# Shaping a nanobody against a cupin protein

Our target is a cupin domain-containing protein, or possibly one domain of it.

Target sequence: MHITRLADAKPFDPPGHRGVGPVRLQGGETAPTEGITVALSHYLPGGQAEMAPQPAETVYVVVAGELVVISEGTEETLRLYDSAHFTAGTLRQVTNRTQLPASILVIRPTGG

The site combines strands and loops. It includes the target's stretch from Glu50 to Ala56, with Pro53 and Pro55, along with Ala88 to Leu91, Arg108 to Gly111, and a loop carrying Pro15 and Arg18.

Starting nanobody: EVQLVESGGGLVQAGGSLRLSCVASGITSKLYYMAWYRQPPGNERDWVATISDKKTTYADSVKGRFTVSRDNAKNTLYLQMNSLEPEDTATYYCWDYDYEIWGQGTLVTVSS

A model of the two together, with the target as the first chain:
């Protein structure tokens, strides 16, 4: 069992994000995993992940607030505990259109 | 410490070709999910291409002209750039999704 305490979770700077503060919960160098990675991404009001492909199969789970996801010509609002699945290479955009912070878990397979 | 180092940039005439390399050092596992980005002078970083285990994806502006590939034995990501245009002038960066790091960039200048 490996526990990452939130206070020790490392922030990172992914391409194409503004007003978004992601932290690594499981995976990467400090919390290596065999096949699953988990990030927690916090979106400020107006925060956005630009339209970009998912590098791998990806699941989002909303854990606070709500976020708008645009993918494959469809726009959906995801609220607490709603989830979305994306195949590898699927383009998506994510926006917090509210005046409150929003947060998602981002779950992906690891490369190693 | 994991590091990414790009090389192969330079001055090339329009219609020409270049191959960029991104060498990873200090890694303890394979490279799986990687991307090329570019930053034109005075602009933000734009997505160019992504490679995963099963799929490559390209921005519309480079599709058919650029090819991303990798050599896992050498821990190296490549970008083959053909039919270069002056609009391809930028600093090119590699990004690793698992280690969450950028390279330092390599400058490509395409002259008319």
């Amino acid at each position: 069992m490996h526990i990452t305490r939130l206070a020790d979770a490392k922030p990172f700077d992914p391409p194409g994000h503004r007003g978004v503060g992601p932290v690594r919960l499981q995976g990467g160098e400090t919390a290596p995993t065999e096949g699953i990675t988990v990030a927690l991404s916090h979106y400020l009001p107006g925060g956005q992940a630009e339209m970009a492909p998912q590098p791998a199969e990806t699941v989002y789970v909303v854990v606070a607030g709500e976020l708008v996801v645009i993918s494959e010509g469809t726009e959906e609002t995801l609220r607490l505990y709603d989830s979305a699945h994306f195949t590898a290479g699927t383009l998506r955009q994510v926006t917090n259109r509210t005046q409150l912070p929003a947060s998602i878990l981002v779950i992906r397979p690891t490369g190693g | 410490e994991v590091q990414l180092v790009e090389s192969g940039g330079g001055l090339v005439q329009a219609g020409g070709s270049l191959r960029l390399s991104c060498v990873a050092s200090g890694i303890t596992s394979k490279l799986y999910y990687m991307a090329w980005y570019r930053q034109p002078p005075g602009n933000e970083r734009d997505w160019v291409a992504t490679i995963s285990d099963k799929k490559t994806t390209y921005a519309d502006s480079v599709k058919g002209r650029f090819t991303v590939s990798r050599d896992n034995a050498k821990n190296t990501l490549y970008l083959q750039m053909n039919s270069l245009e002056p609009e391809d002038t930028a600093t090119y960066y590699c990004w690793d999704y698992d280690y969450e790091i950028w390279g330092q960039g390599t400058l490509v200048t395409v002259s008319s």

Numbering is sequential along each chain, with no antibody scheme. Nothing here is measured: every structure and outcome comes from a computational prediction.

## 1. T57V

We begin in the binder's CDR2 with T57V, and predicted affinity is higher. The model cannot place the starting design reliably, but it settles this one with Val57 against the target's Gly89. Valine swaps threonine's hydroxyl for a methyl, which probably suits a spot offering little hydrogen bonding in return for lost water. We carry it forward.

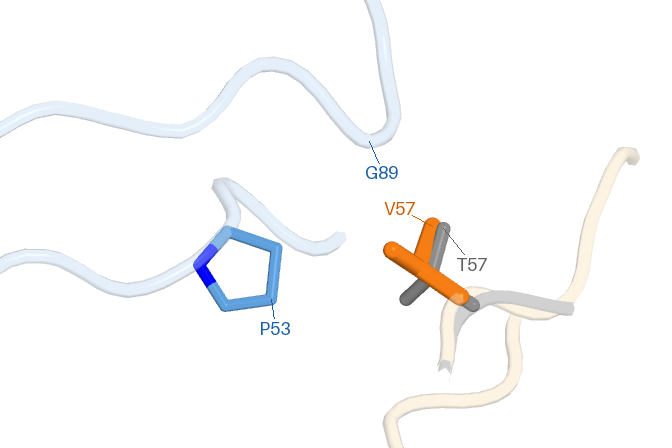
T57V beside target Pro53 and Gly89, with the old side chain gray, the new one orange and target residues blue. These views use one predicted model apiece and draw its polar contacts as dashes; a bond that most other predictions lack is treated as absent in the text.

## 2. Y33P

Y33P, in CDR1, scores about level with the best design so far. Tyr33 lies against the target's Pro55, Ala56, Thr110 and Gly111, whereas proline reaches only Pro55, and the binder's Thr50 and Trp95 also give up contacts. Apparently, touching more surface need not mean contributing more. Tyrosine stays.

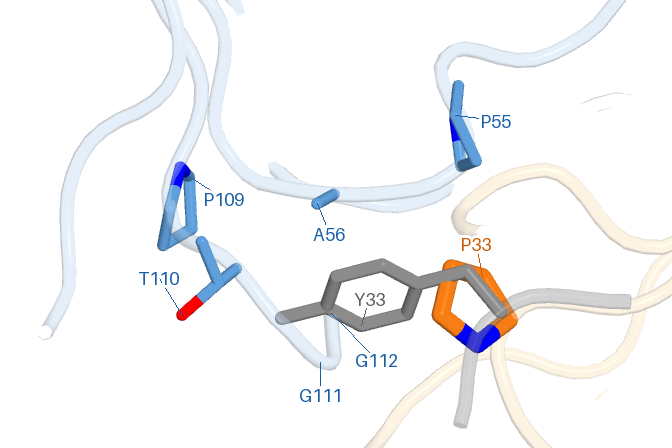
Y33P with target Pro55, Ala56, Thr110 and Gly111.

## 3. V57Q

With V57Q, we expect a weaker binder. Valine's contact with target Gly89 gives way to an uncertain placement of the whole nanobody. Glutamine is longer and polar, so this fits a preference for something compact and nonpolar. We keep valine.

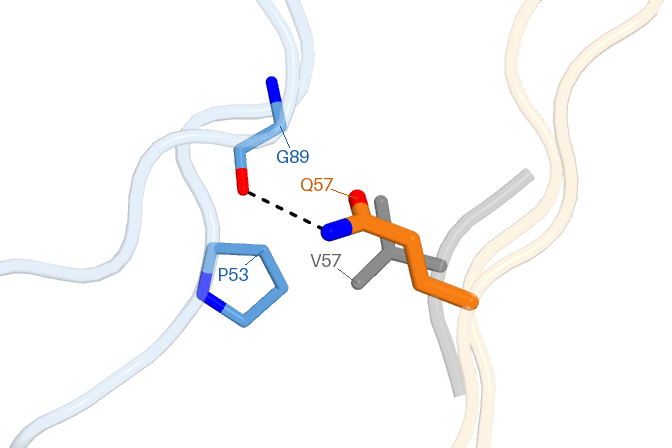
V57Q near target Pro53 and Gly89.

## 4. Y33R

Now take Y33R: predicted affinity is far higher. Arginine keeps tyrosine's contacts with target Pro55 and Ala56, and trades those with Thr110 and Gly111 for a hydrogen bond to the Pro109 backbone. In CDR2, Thr50 leaves target Pro55, but Ser52 meets target Ala88, while Asp53 touches target Ala56 and bonds backbone to backbone with Pro55.

Arginine's stem can pack while its tip donates hydrogen bonds, a plausible advantage beside exposed backbone. Y33R joins T57V.

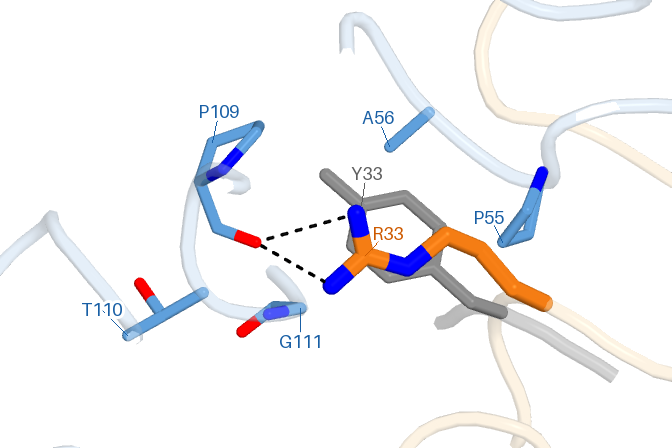
Y33R among target Pro55, Ala56 and Pro109.

## 5. D53E+Y97F

The pair D53E+Y97F scores below the best design so far. The longer Glu53 bonds to the backbone of target Gly112, abandoning Asp53's hold on Pro55 and Ala56, and its CDR2 neighbours Ser52 and Lys54 lose their packing. In CDR3, Phe97 still meets target Pro55. The rearranged CDR2 may be the cost, though we cannot exclude the missing tyrosine hydroxyl. Neither change is kept.

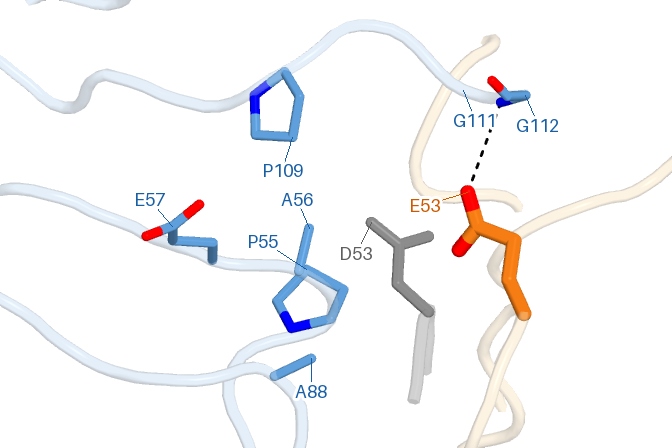
D53E with target Pro55, Ala56 and Gly112.

## 6. V57F+Y97R

V57F+Y97R is far less likely to bind, by the model, which finds no dependable arrangement for the complex. Before the changes, Val57 rests on target Pro53 and Gly89, and Tyr97 on target Pro55. A bulky ring may crowd the first spot, or a charge may suit the second poorly. We discard the pair.

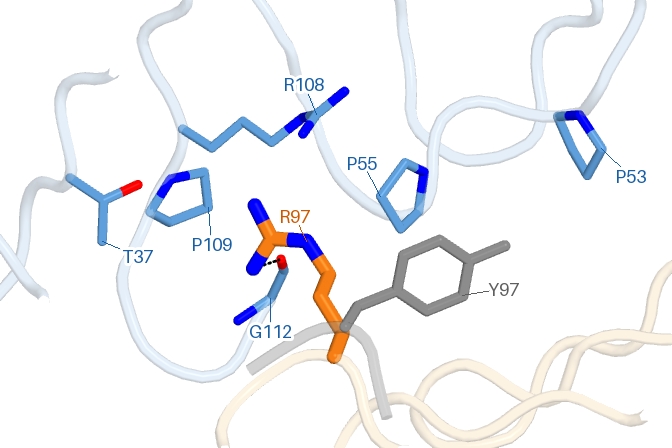
Y97R with target Pro55, Arg108 and Pro109.

## 7. S52L+V57A+E100G

For S52L+V57A+E100G, predicted affinity is much lower. Leu52 keeps serine's target partners, Pro55 and Ala88, but Ala57 only grazes target Pro53 and loses Gly89. In CDR3, Gly100 gives up glutamate's packing on target Phe12 and its salt bridge to Arg24. The binder's Asp53 also loses its backbone bond. Any of these losses could matter, and we keep none of the changes.

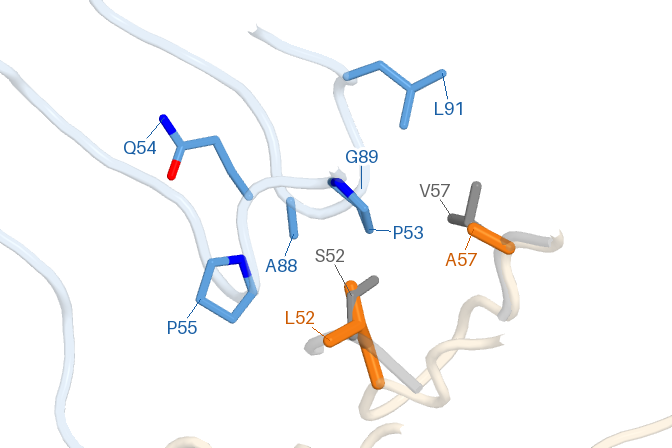
S52L+V57A beside target Pro53, Pro55, Ala88 and Gly89.

## 8. Y32L+D53T+D98R

Y32L+D53T+D98R alters all three CDRs and is far inferior by the score. Leu32 retains target Gly112 but loses Gly111. Thr53 merely brushes the target where aspartate bonds to Pro55, and Arg98 touches target Gly111 without Asp98's hydrogen bond. Losing those bonds to the target's backbone is a likely cost, so far as a triple change can tell us. We set it aside.

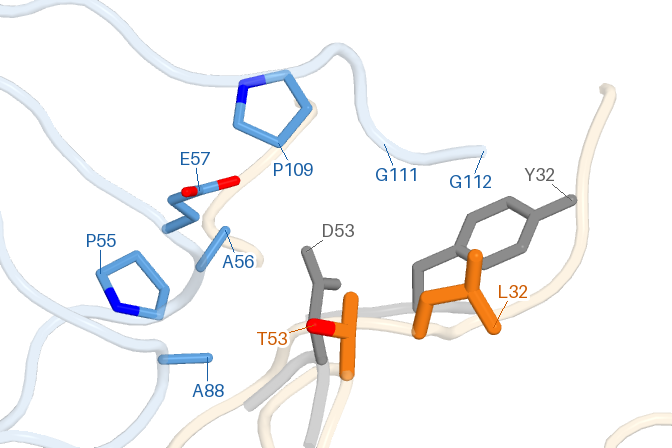
Y32L+D53T with target Pro55, Ala56, Gly111 and Gly112.

## 9. T50W+E100D

T50W+E100D is expected to be a stronger binder. Where Thr50 in CDR2 touches only target Pro53, tryptophan covers Pro53, Pro55, Ala88 and Gly89 and hydrogen bonds to the Pro55 backbone. The nanobody shifts, bringing framework Trp47 onto target Ala52 and into a bond with the Met51 backbone.

There are trade-offs. Asp100 loses glutamate's contacts with target Phe12 and Arg24, CDR1 sheds some packing, and binder Asp46 approaches the like-charged target Glu50. Aromatic rings pack well on prolines, so tryptophan probably drives the gain, although it is not tested alone. Both changes go forward.

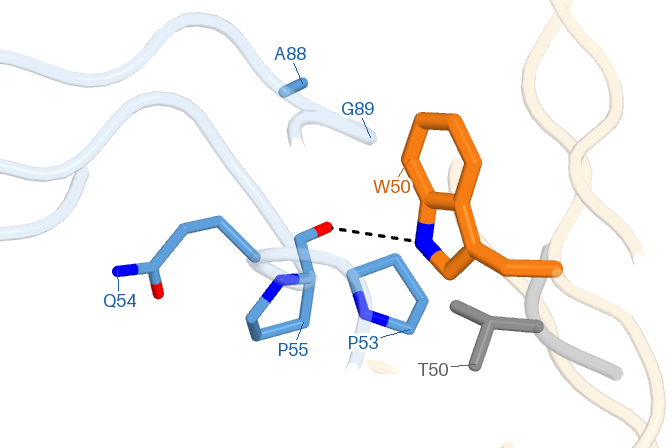
T50W with target Pro53, Pro55, Ala88 and Gly89.

## 10. K30R+S52G+K54V

Next, K30R+S52G+K54V scores above the best design so far. None of these CDR1 and CDR2 positions touches the target consistently, before or after. Nearby, binder Lys55 gains a contact with target Gly89, perhaps through a reshaped loop, but the contacts do not really explain the result. We keep all three.

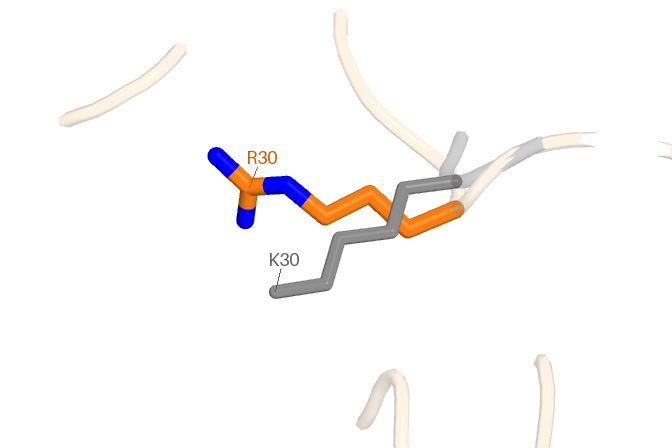
K30R, with no target residue near enough to draw.

## 11. R33P

Predicted affinity is lower with R33P. In the current arrangement, Arg33 rests on target Ala56. Proline only skims target Pro55, and binder Lys55 comes away from Gly89. As the earlier variants also suggest, proline seems a poor substitute for arginine's flexible reach. Arginine stays.

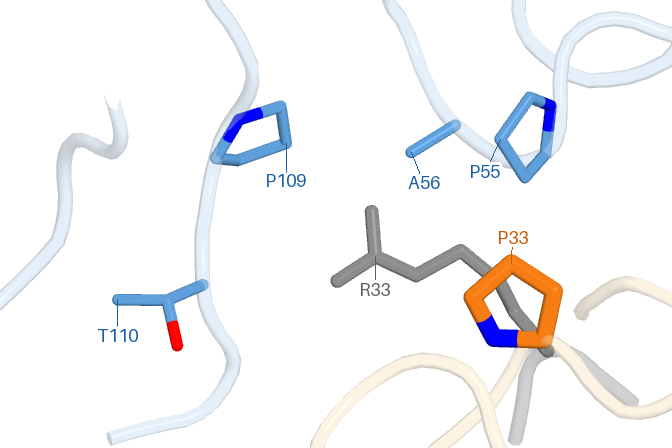
R33P near target Pro55 and Ala56.

## 12. R33D+V57I+D98I

By the model, R33D+V57I+D98I is much less likely to bind. The nanobody moves, and position 33, its charge reversed, leaves target Ala56 for Gly111 and Gly112. Ile57 exchanges target Leu91 for Pro53 and Pro55, while Ile98 lacks aspartate's bond to target Gly111. Binder Trp47 also loses Met51 and Ala52. The new contacts apparently fail to repay the old, and we drop the variant.

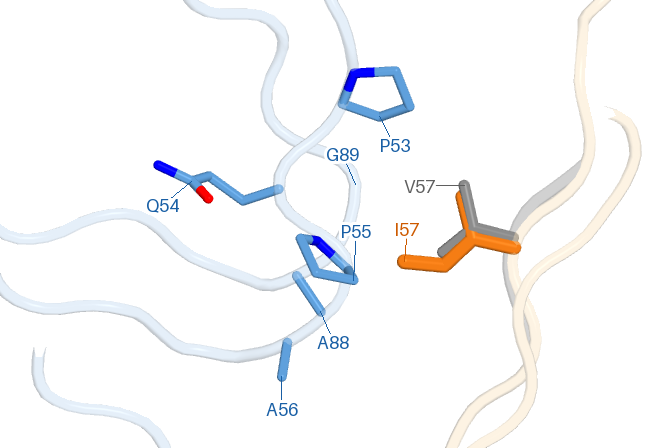
V57I near target Pro53, Pro55 and Gly89, with the old binder laid onto the new pose.

## 13. W50V+V57L+Y97R

W50V+V57L+Y97R scores far below the best design so far, and its placement becomes uncertain. Both rings being replaced lie against target Pro55, and Tyr97 by now also touches target Ala56 and Arg108 and bonds to the Pro109 backbone. Valine is unlikely to cover tryptophan's patch, and Arg97 might repel target Arg108. Leucine's part is unclear. Nothing carries forward.

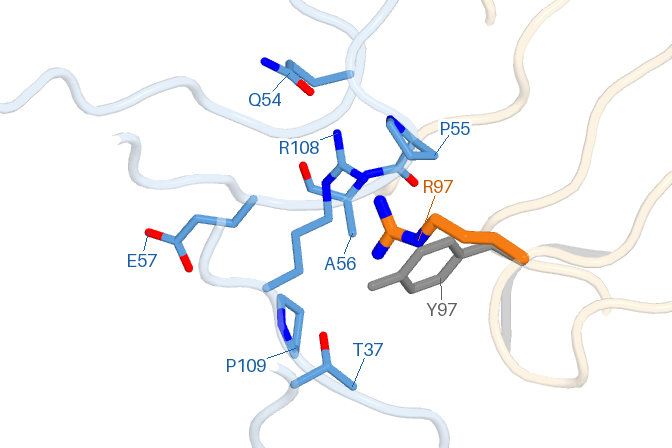
Y97R near target Pro55, Arg108 and Pro109, with the variant laid onto the earlier pose.

## 14. V57Y

V57Y gives an expected binding strength that is much lower. Valine touches both Gly89 and Leu91 on the target. Tyrosine keeps only Gly89, which binder Lys55 no longer reaches. The ring is probably too large to settle here, so we retain valine.

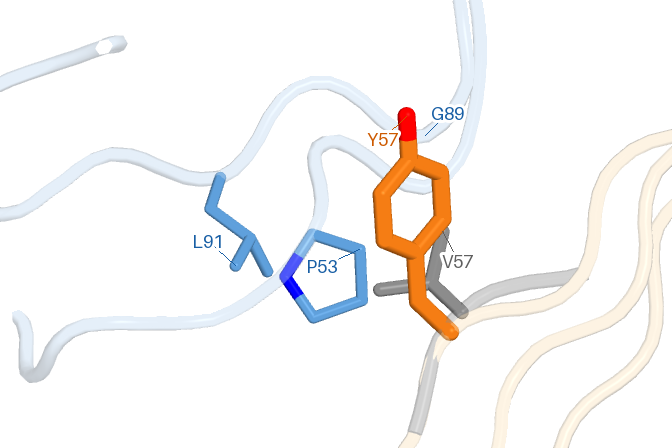
V57Y with target Pro53, Gly89 and Leu91.

## 15. R33V+Y97I

By the score, R33V+Y97I is greatly inferior. Both new side chains touch only target Pro55, surrendering their predecessors' contacts with Ala56, Arg108 and Pro109. The nanobody shifts, and although CDR1 finds new partners, Trp50 loses its hydrogen bond and its contacts with target Ala88 and Gly89. These shorter, nonpolar residues may lack the reach and bonding groups to hold the arrangement. We keep neither.

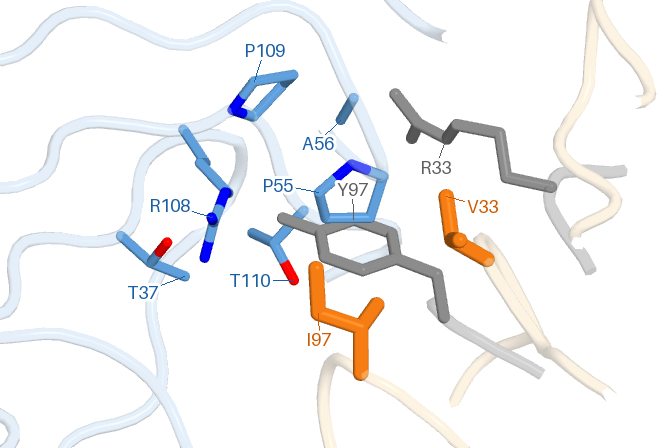
R33V+Y97I with target Pro55, Ala56, Arg108 and Pro109.

## 16. R33K+K55V+V57I

With R33K+K55V+V57I, predicted affinity is far lower. The outgoing residues cover target Ala56, Gly89 and Leu91, and without them the model cannot dock the nanobody convincingly. Two changes are conservative, but we cannot tell whether their altered shapes or the loss of Lys55 is responsible. The variant is set aside.

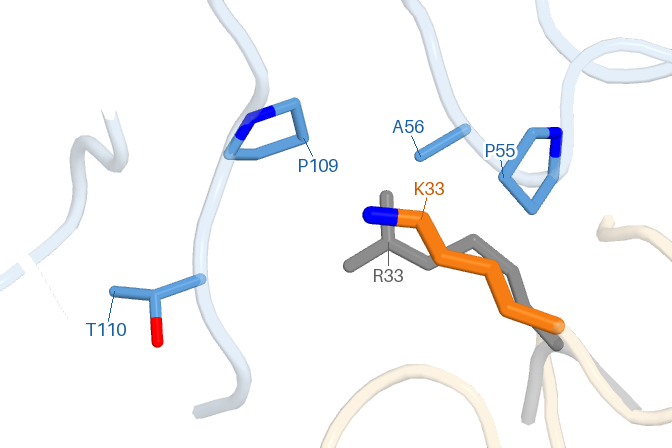
R33K near target Ala56 and Pro109, with the variant laid onto the earlier pose.

## What the target asks of a binder

The overall best is variant 10, carrying K30R+Y33R+T50W+S52G+K54V+T57V+E100D. It scores far above the start, with a confidently modelled interface.

Final sequence: EVQLVESGGGLVQAGGSLRLSCVASGITSRLYRMAWYRQPPGNERDWVAWIGDVKTVYADSVKGRFTVSRDNAKNTLYLQMNSLEPEDTATYYCWDYDYDIWGQGTLVTVSS

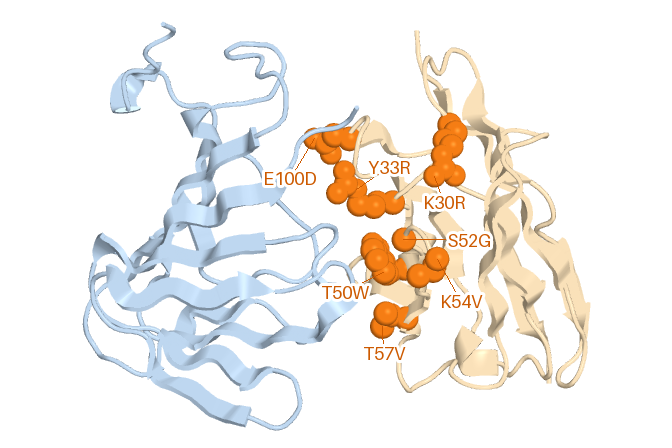
The final complex, with the target pale blue, the binder pale orange and side chains that differ from the start as orange spheres.

The predictions favor aromatic rings on the target's prolines, combined with hydrogen bonds to its backbone. The binder's Trp47 and Trp50 cover target Pro53, while Trp50, Trp95 and Tyr97 gather around target Pro55. Binder Trp47, Trp50, Tyr97 and Asp98 bond to the target backbone at Met51, Pro55, Pro109 and Gly111, respectively. In the framework, Tyr37 and Trp102 meet target Pro15, and Glu44 forms a salt bridge with target Arg18.

Single changes give the clearest preferences: a long, flexible arginine at binder position 33 and a compact, nonpolar valine at 57. The predictions disfavor proline at 33 and polar or bulky side chains at 57. With less certainty, because those changes come in groups, they also argue against removing the rings at 50 and 97 or the hydrogen-bonding aspartate at 98.